# Side-chain swaps in a minibinder against ribonuclease P protein

The target was the ribonuclease P protein component from Gammaproteobacteria.

Target sequence: MTSGITSGRAVLRAGQKLCTAAEFERARKSRSRQSNSLFSVQWIENGLGGARIGMAVGVRAVGAAVTRNRVRRLIRESFRLRRQELPAVDIFVIARSGVRSASNAQVFASLERLWREIRA

Starting 65-residue minibinder: EEEEEEEEEKLFDAAFAIFQYRDLFEEAKSGGSSKEAVEELLPYFLMLLKSFDVFDIEFIDDDDQ

Computed backbone of the complex, before any changes:
Amino acid sequence: MTSGITSGRAVLRAGQKLCTAAEFERARKSRSRQSNSLFSVQWIENGLGGARIGMAVGVRAVGAAVTRNRVRRLIRESFRLRRQELPAVDIFVIARSGVRSASNAQVFASLERLWREIRA
Amino acid sequence: EEEEEEEEEKLFDAAFAIFQYRDLFEEAKSGGSSKEAVEELLPYFLMLLKSFDVFDIEFIDDDDQ
Repeated sequence: MTSGITSGRAVLRAGQKLCTAAEFERARKSRSRQSNSLFSVQWIENGLGGARIGMAVGVRAVGAAVTRNRVRRLIRESFRLRRQELPAVDIFVIARSGVRSASNAQVFASLERLWREIRA
Repeated sequence: EEEEEEEEEKLFDAAFAIFQYRDLFEEAKSGGSSKEAVEELLPYFLMLLKSFDVFDIEFIDDDDQ
């Protein structure tokens, strides 16, 4: 029996995995969101030691595989550069069609704005 | 525009479900205990698999360890 440890009731509630539909819906309402012409992003505090990221880059929205690979690489690099400065959040990024005509610099600038919104 | 945002919201729902159950996936793979939680996650996992037809999907969480 491990009662009274600091990882007990308060930490368990903060780190509790969400399994039920009702708990999922409540977490859904709690997610923060921000978008621009290049990306749609949502995030939520994760209670772990650092930020985590996932992404989706649409075939219809973004097009050719070369472009999709470029966009994923830019997201990975931007996140890696800022990860230590972000709060402990889970982040999911969906690329929008604007990335098709955006330069690498424009993509990085857009991601930098999104990271600043997450930090705020 | 409404259809694009609705599709995005479904994808966000699936992605955040996966985030929240990731350690349960690892426990289940190694013979861990949370079979019921993994089974609740299955519909979201299947939704993501269907999304591979229209999205490149990637999660990054232990990229240098």

All structures and outcomes were computed rather than measured, with each effect judged by comparing how predicted interfaces scored.

## F12M/E40F

F12M/E40F left predicted binding essentially unchanged, and the starting design remained the incumbent. In the binder's first helix, Met12 covered the same target strand residues as Phe12: Ser40, Val41, Gln42, Phe92 and Ile94. In its second helix, Glu40 had only grazed the target, whereas Phe40 lay against target Thr20, Ala21 and Phe24, with no net benefit.

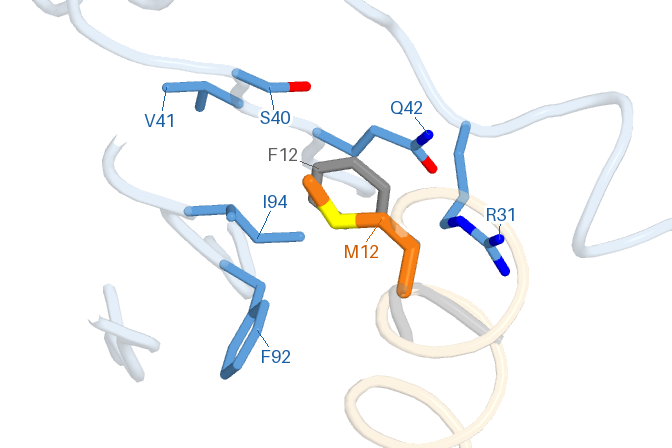
F12M is shown with the old side chain gray, the new one orange and target residues blue, including Ser40, Gln42, Phe92 and Ile94. These views use one predicted model apiece and draw its polar contacts as dashes; the description keeps to bonds found in a majority of the models.

## E5F/E8Q/F59L

The E5F/E8Q/F59L mutant came out behind in the prediction. Binder position 5 had little contact to lose, but Gln8 gave up a hydrogen bond to target Ser40 and a salt bridge to Arg96. On the binder's strand, Leu59 kept target Phe92 but lost Gly54, and neighbouring packing thinned. Either region could have caused the decline.

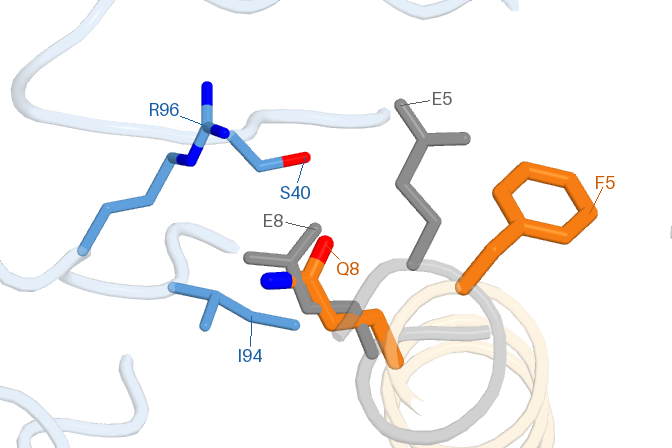
E8Q and E5F are shown with target Ser40, Ile94 and Arg96.

## E40M/E58M/I60V

E40M/E58M/I60V scored about level with the incumbent. Binder Met40 reached target Thr20 and Ala21, while Met58 forfeited salt bridges to target Arg72 and Arg76. Binder positions 58 and 60 kept their backbone hydrogen bonds to target Met55 and Ile53, suggesting that this strand pairing could accommodate different side chains.

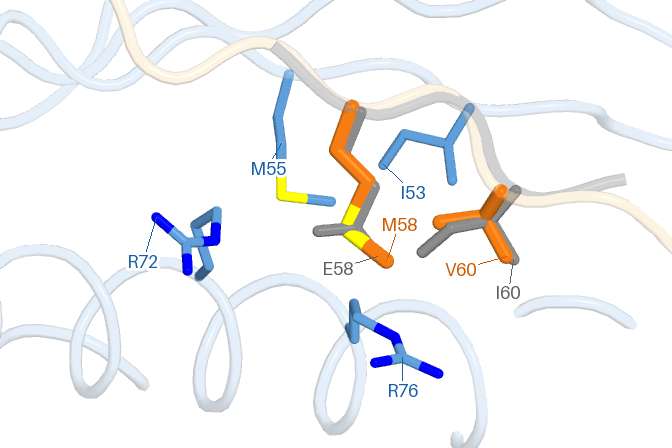
E58M and I60V appear beside target Ile53, Met55, Arg72 and Arg76.

## F19M

F19M made no appreciable difference to predicted binding. In the first helix, Met19 retained contact with target Arg52, Ile53 and Asp90 but lost Ile91 and Phe92. Binder Phe16 picked up target Ile91, perhaps offsetting the missing ring.

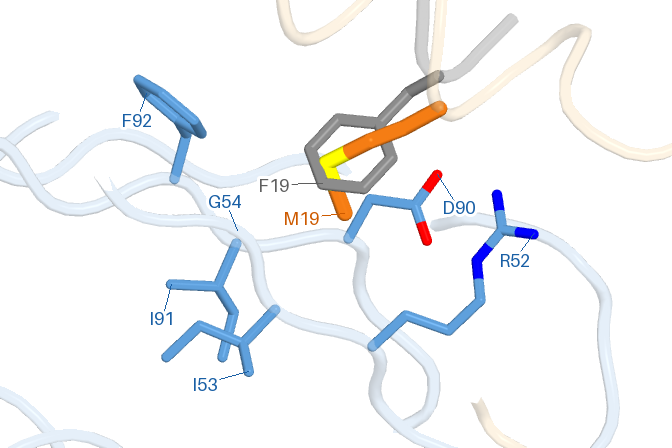
F19M is drawn with target Arg52, Ile53, Asp90, Ile91 and Phe92.

## F12M/E58F

F12M/E58F was predicted to destabilize the complex severely. The binder could not be placed reliably, so there were no contacts to interpret. Because F12M had been tolerated in another combination, suspicion fell on the rigid ring at binder position 58, where glutamate had faced two target arginines, but that swap was not tested alone.

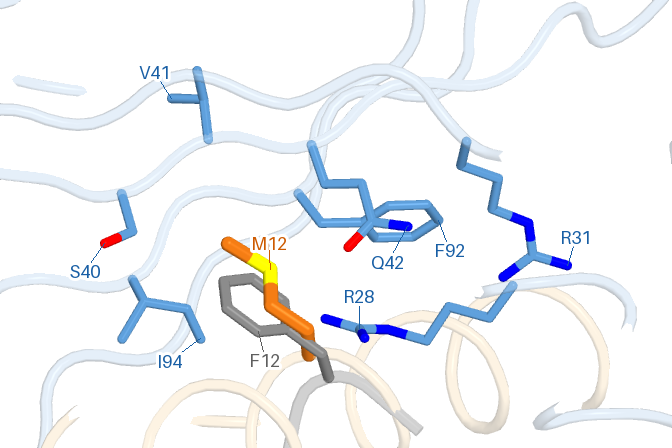
F12M is shown among target Arg28, Arg31, Gln42, Phe92 and Ile94.

## E8M/F16M/A17G

With E8M/F16M/A17G, predicted binding held roughly steady. Binder Met8 lost the polar links to target Ser40 and Arg96 but kept Ile94. Met16 retained only target Arg31 and Gln42 from a broad patch, and Gly17 no longer met target Phe24. The contacts did not explain why these first-helix losses cost so little.

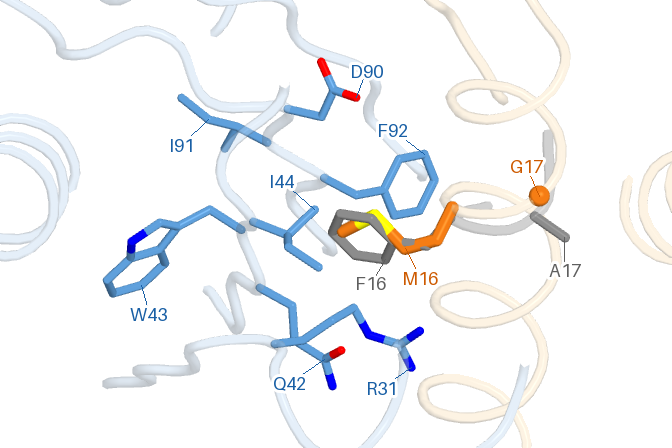
F16M and A17G appear with target Arg31, Gln42, Trp43, Ile44 and Phe92.

## F16A

The F16A mutant was about equal to the incumbent by the score. Binder Phe16 had spread across target Arg31, Gln42, Trp43, Ile44, Asp90 and Phe92, while alanine touched only target Phe24. Despite its extensive contacts, the ring appeared dispensable.

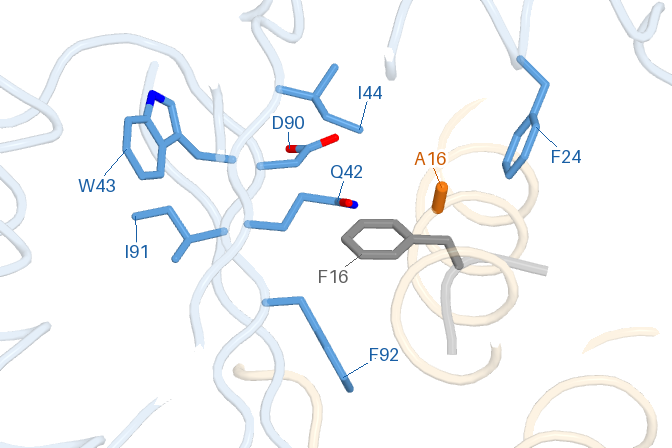
F16A is shown with target Phe24, Gln42, Trp43, Ile44 and Phe92.

## E5R/E7A/F19Y

E5R/E7A/F19Y came out neither ahead nor behind in the prediction. Binder Arg5 found no lasting partner, and Ala7 lost the salt bridge to target Arg60. Binder Tyr19 hydrogen-bonded to the backbone of target Gly54 and Ile91 but left Ile53 and Phe92. Gains and losses may have cancelled.

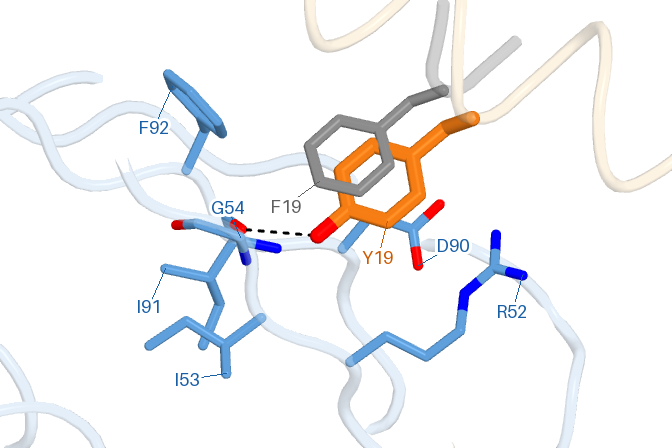
F19Y is drawn beside target Arg52, Gly54, Asp90 and Ile91.

## F12S/A15T

Predicted binding was sharply reduced by F12S/A15T, and no dependable arrangement of the complex emerged. Binder Phe12 and Ala15 had both rested on target Phe92. Serine probably removed hydrophobic cover from the target's sheet, and branched threonine may have crowded it, though their effects could not be separated.

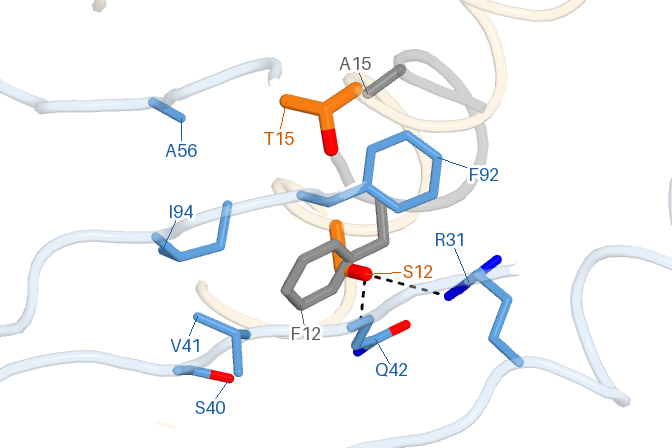
F12S and A15T appear with target Ser40, Gln42, Ala56, Phe92 and Ile94.

## E27R/F55Y

E27R/F55Y was predicted to strengthen binding and became the incumbent. On the binder's strand, Tyr55 lay along target Ala56, Val57 and Gly58, just as phenylalanine had. In the first helix, Arg27 approached the like-charged target Arg13, and binder Leu24 gained contact with target Leu18. That added packing may have helped, but neither swap's own contacts explained the gain.

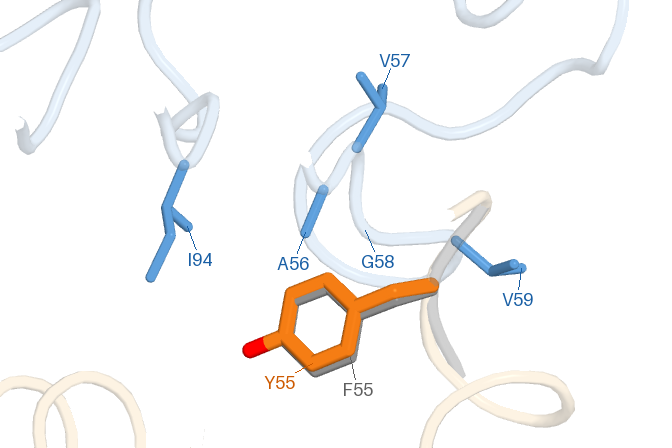
F55Y is shown with target Ala56, Val57, Gly58, Val59 and Ile94.

## V54G

V54G came out ahead of the new incumbent in the prediction and was carried forward. In the loop before the binder's strand, Gly54 preserved the backbone hydrogen bond to target Val59. Elsewhere, binder Glu7 and Asp23 gained salt bridges to target Arg60 and Arg52, respectively, while some first-helix contacts disappeared. Glycine allows backbone angles that valine resists, which may have let helix and strand settle more comfortably.

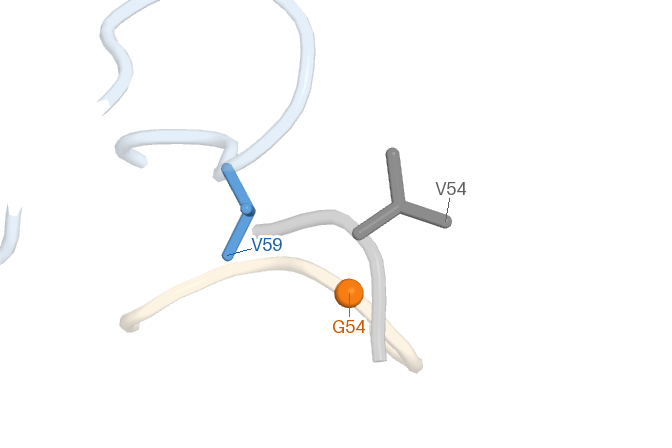
V54G is drawn next to target Val59.

## L41P

L41P was inferior by the score. In the binder's second helix, Leu41 had touched target Leu18, whereas proline made no lasting contact. Binder Phe52 also lost target Ala56 and Phe92. Proline cannot donate a helical hydrogen bond, so distortion of the helix could explain this more distant loss.

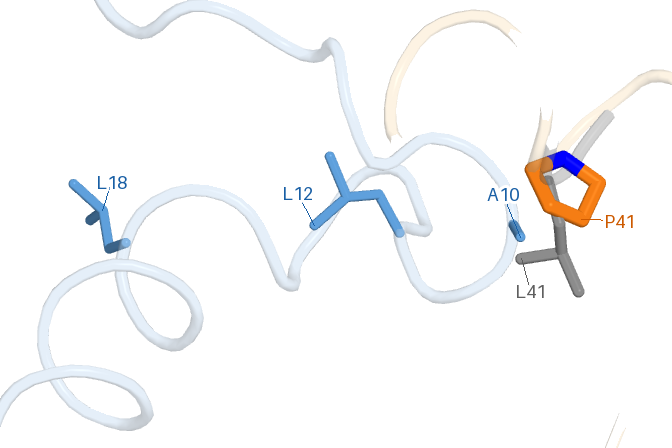
L41P appears with target Ala10, Leu12 and Leu18.

## F12W/Y44N

The F12W/Y44N mutant left predicted binding about where it was. Binder Trp12 occupied the same patch as phenylalanine, consistent with a site accepting various large hydrophobic groups. Asn44, in the second helix, lost target Leu18, which binder Gln20 picked up. Binder Glu9 shed polar contacts while Glu4 gained hydrogen bonds to target Ser97.

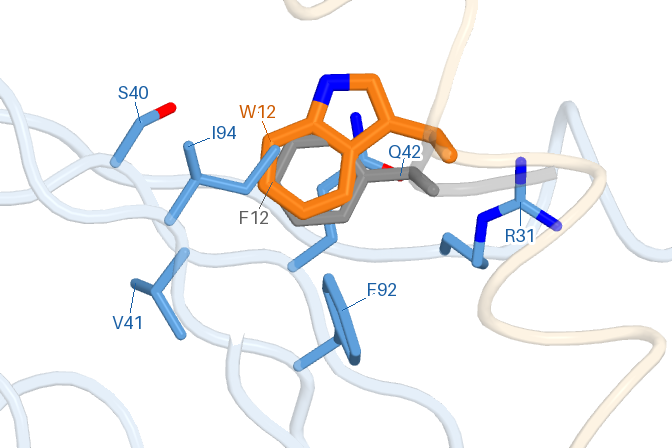
F12W is shown against target Ser40, Val41, Gln42, Phe92 and Ile94.

## E8D/Y55I/D61N

E8D/Y55I/D61N was predicted to weaken binding. Binder Asp8 kept its charge but, being shorter, apparently could not reach target Ser40 or Arg96. Ile55 lost contact with target Val57, and Asn61, in the binder's tail, lost a backbone hydrogen bond to target Arg83. Each swap removed something, so none could be singled out.

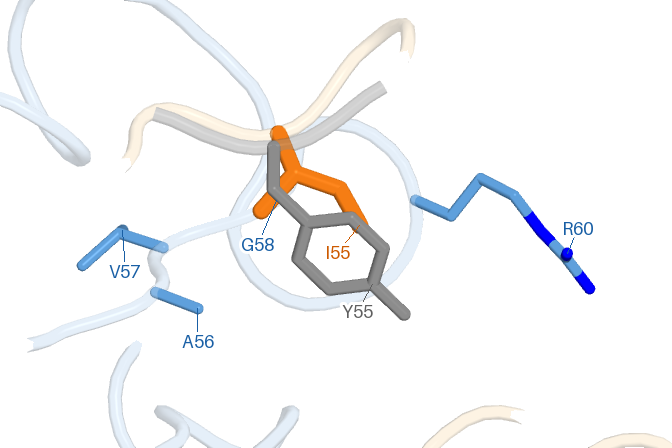
Y55I is drawn with target Ala56, Val57, Gly58 and Arg60.

## E8K/G54S

E8K/G54S fell behind the incumbent in the prediction. Binder Lys8 lost the hydrogen bond to target Ser40 and put a positive charge beside Arg96. Binder Ser54 kept the backbone bond to target Val59, but the binder shifted on the target. Charge repulsion and reduced loop freedom were both plausible causes.

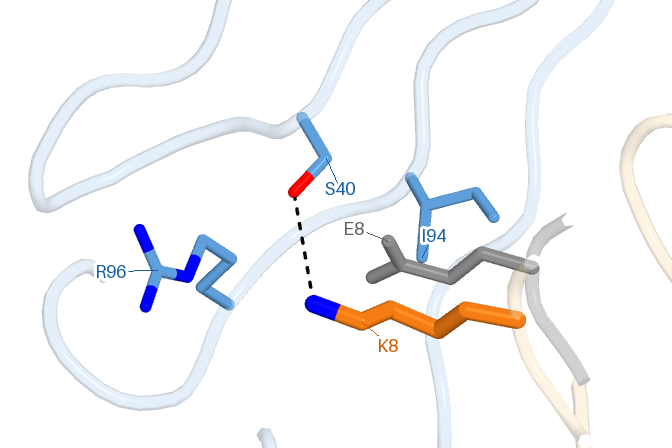
E8K appears beside target Ser40, Ile94 and Arg96.

## A17K/D23R/E58K

Predicted binding was improved by A17K/D23R/E58K, which became the incumbent. In the first helix, Lys17 reached target Phe24, which alanine had ceased to touch. Arg23 exchanged a salt bridge with target Arg52 for a hydrogen bond to the backbone of target Asn46 and packing against Leu48. On the strand, Lys58 stayed paired with target Met55 but surrendered the salt bridges to Arg72 and Arg76. The longer helix side chains may have outweighed that loss, although no swap was isolated.

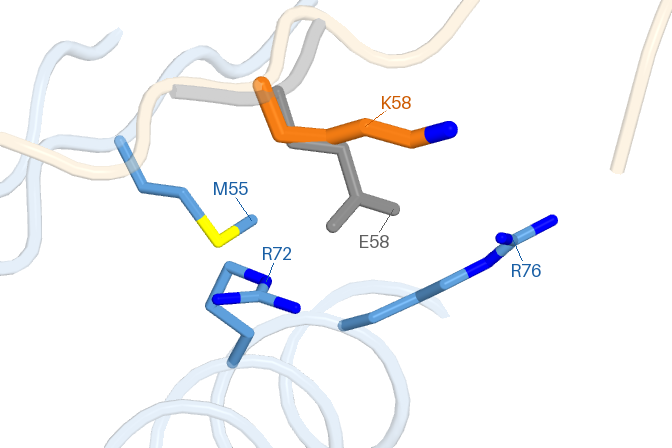
E58K is shown with target Met55, Arg72 and Arg76.

## F52Y

F52Y was far inferior by the score. At the end of the binder's second helix, Phe52 had nestled against target Ala56 and Phe92. Tyrosine held no steady contact, and the first helix's contacts rearranged. The added hydroxyl was probably costly to bury in this nonpolar site.

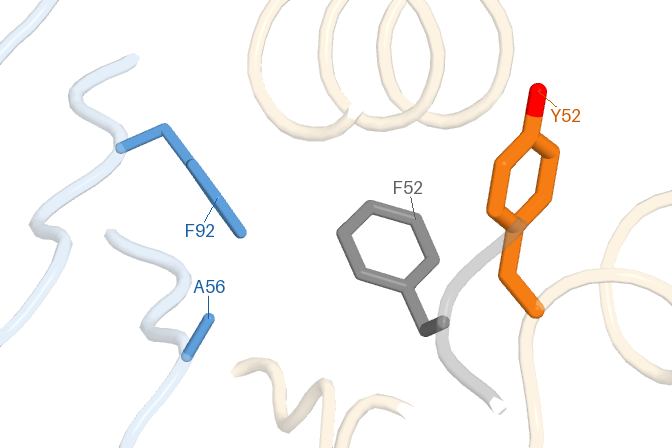
F52Y is drawn with target Ala56 and Phe92.

## A17K/D23R/E27R/V54G/F55Y/E58K together

The best design carried these six swaps. It came out far ahead of the start in the prediction, with a confidently modelled interface.

Final sequence: EEEEEEEEEKLFDAAFKIFQYRRLFERAKSGGSSKEAVEELLPYFLMLLKSFDGYDIKFIDDDDQ

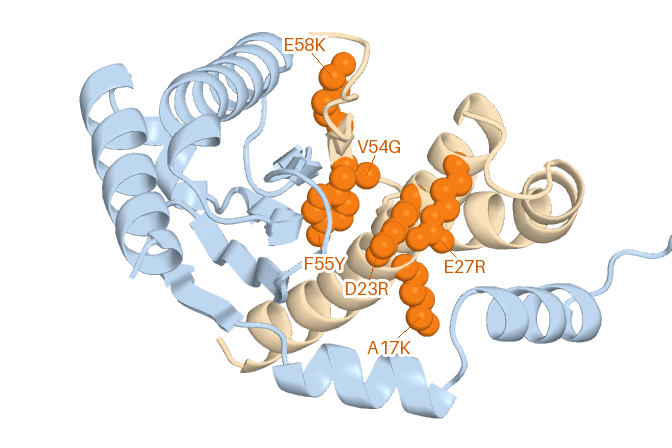
The whole complex is shown with the target pale blue, the binder pale orange and side chains that differ from the start as orange spheres.

## What the target wants from a binder

The predictions favored hydrophobic cover over target Ala56, Phe92 and Ile94, supplied by binder residues including Phe12, Ala15, Phe52 and Phe59. Position 12 accepted methionine or tryptophan, whereas position 52 did not tolerate even tyrosine. Positions 16 and 19 were more forgiving than their contacts suggested.

They also favored a binder strand and flanking loops paired by backbone hydrogen bonds to target Ile53, Met55, Val57 and Val59. The best version had glycine at 54, tyrosine at 55 and Asp56 bridging to target Arg68 and Arg72, while position 58 did not need to be acidic. On the binder's helices, it had long basic side chains at 17 and 23 and Leu41 against target Leu18. Binder Glu8 suited target Ser40 and Arg96, though a mutant with methionine there held level.

The clearest swaps to avoid, by these predictions, were L41P and F52Y. F12S/A15T and F12M/E58F were strongly disfavored as pairs, and mutants with glutamine, aspartate or lysine at binder position 8 fell behind, always in the company of other swaps.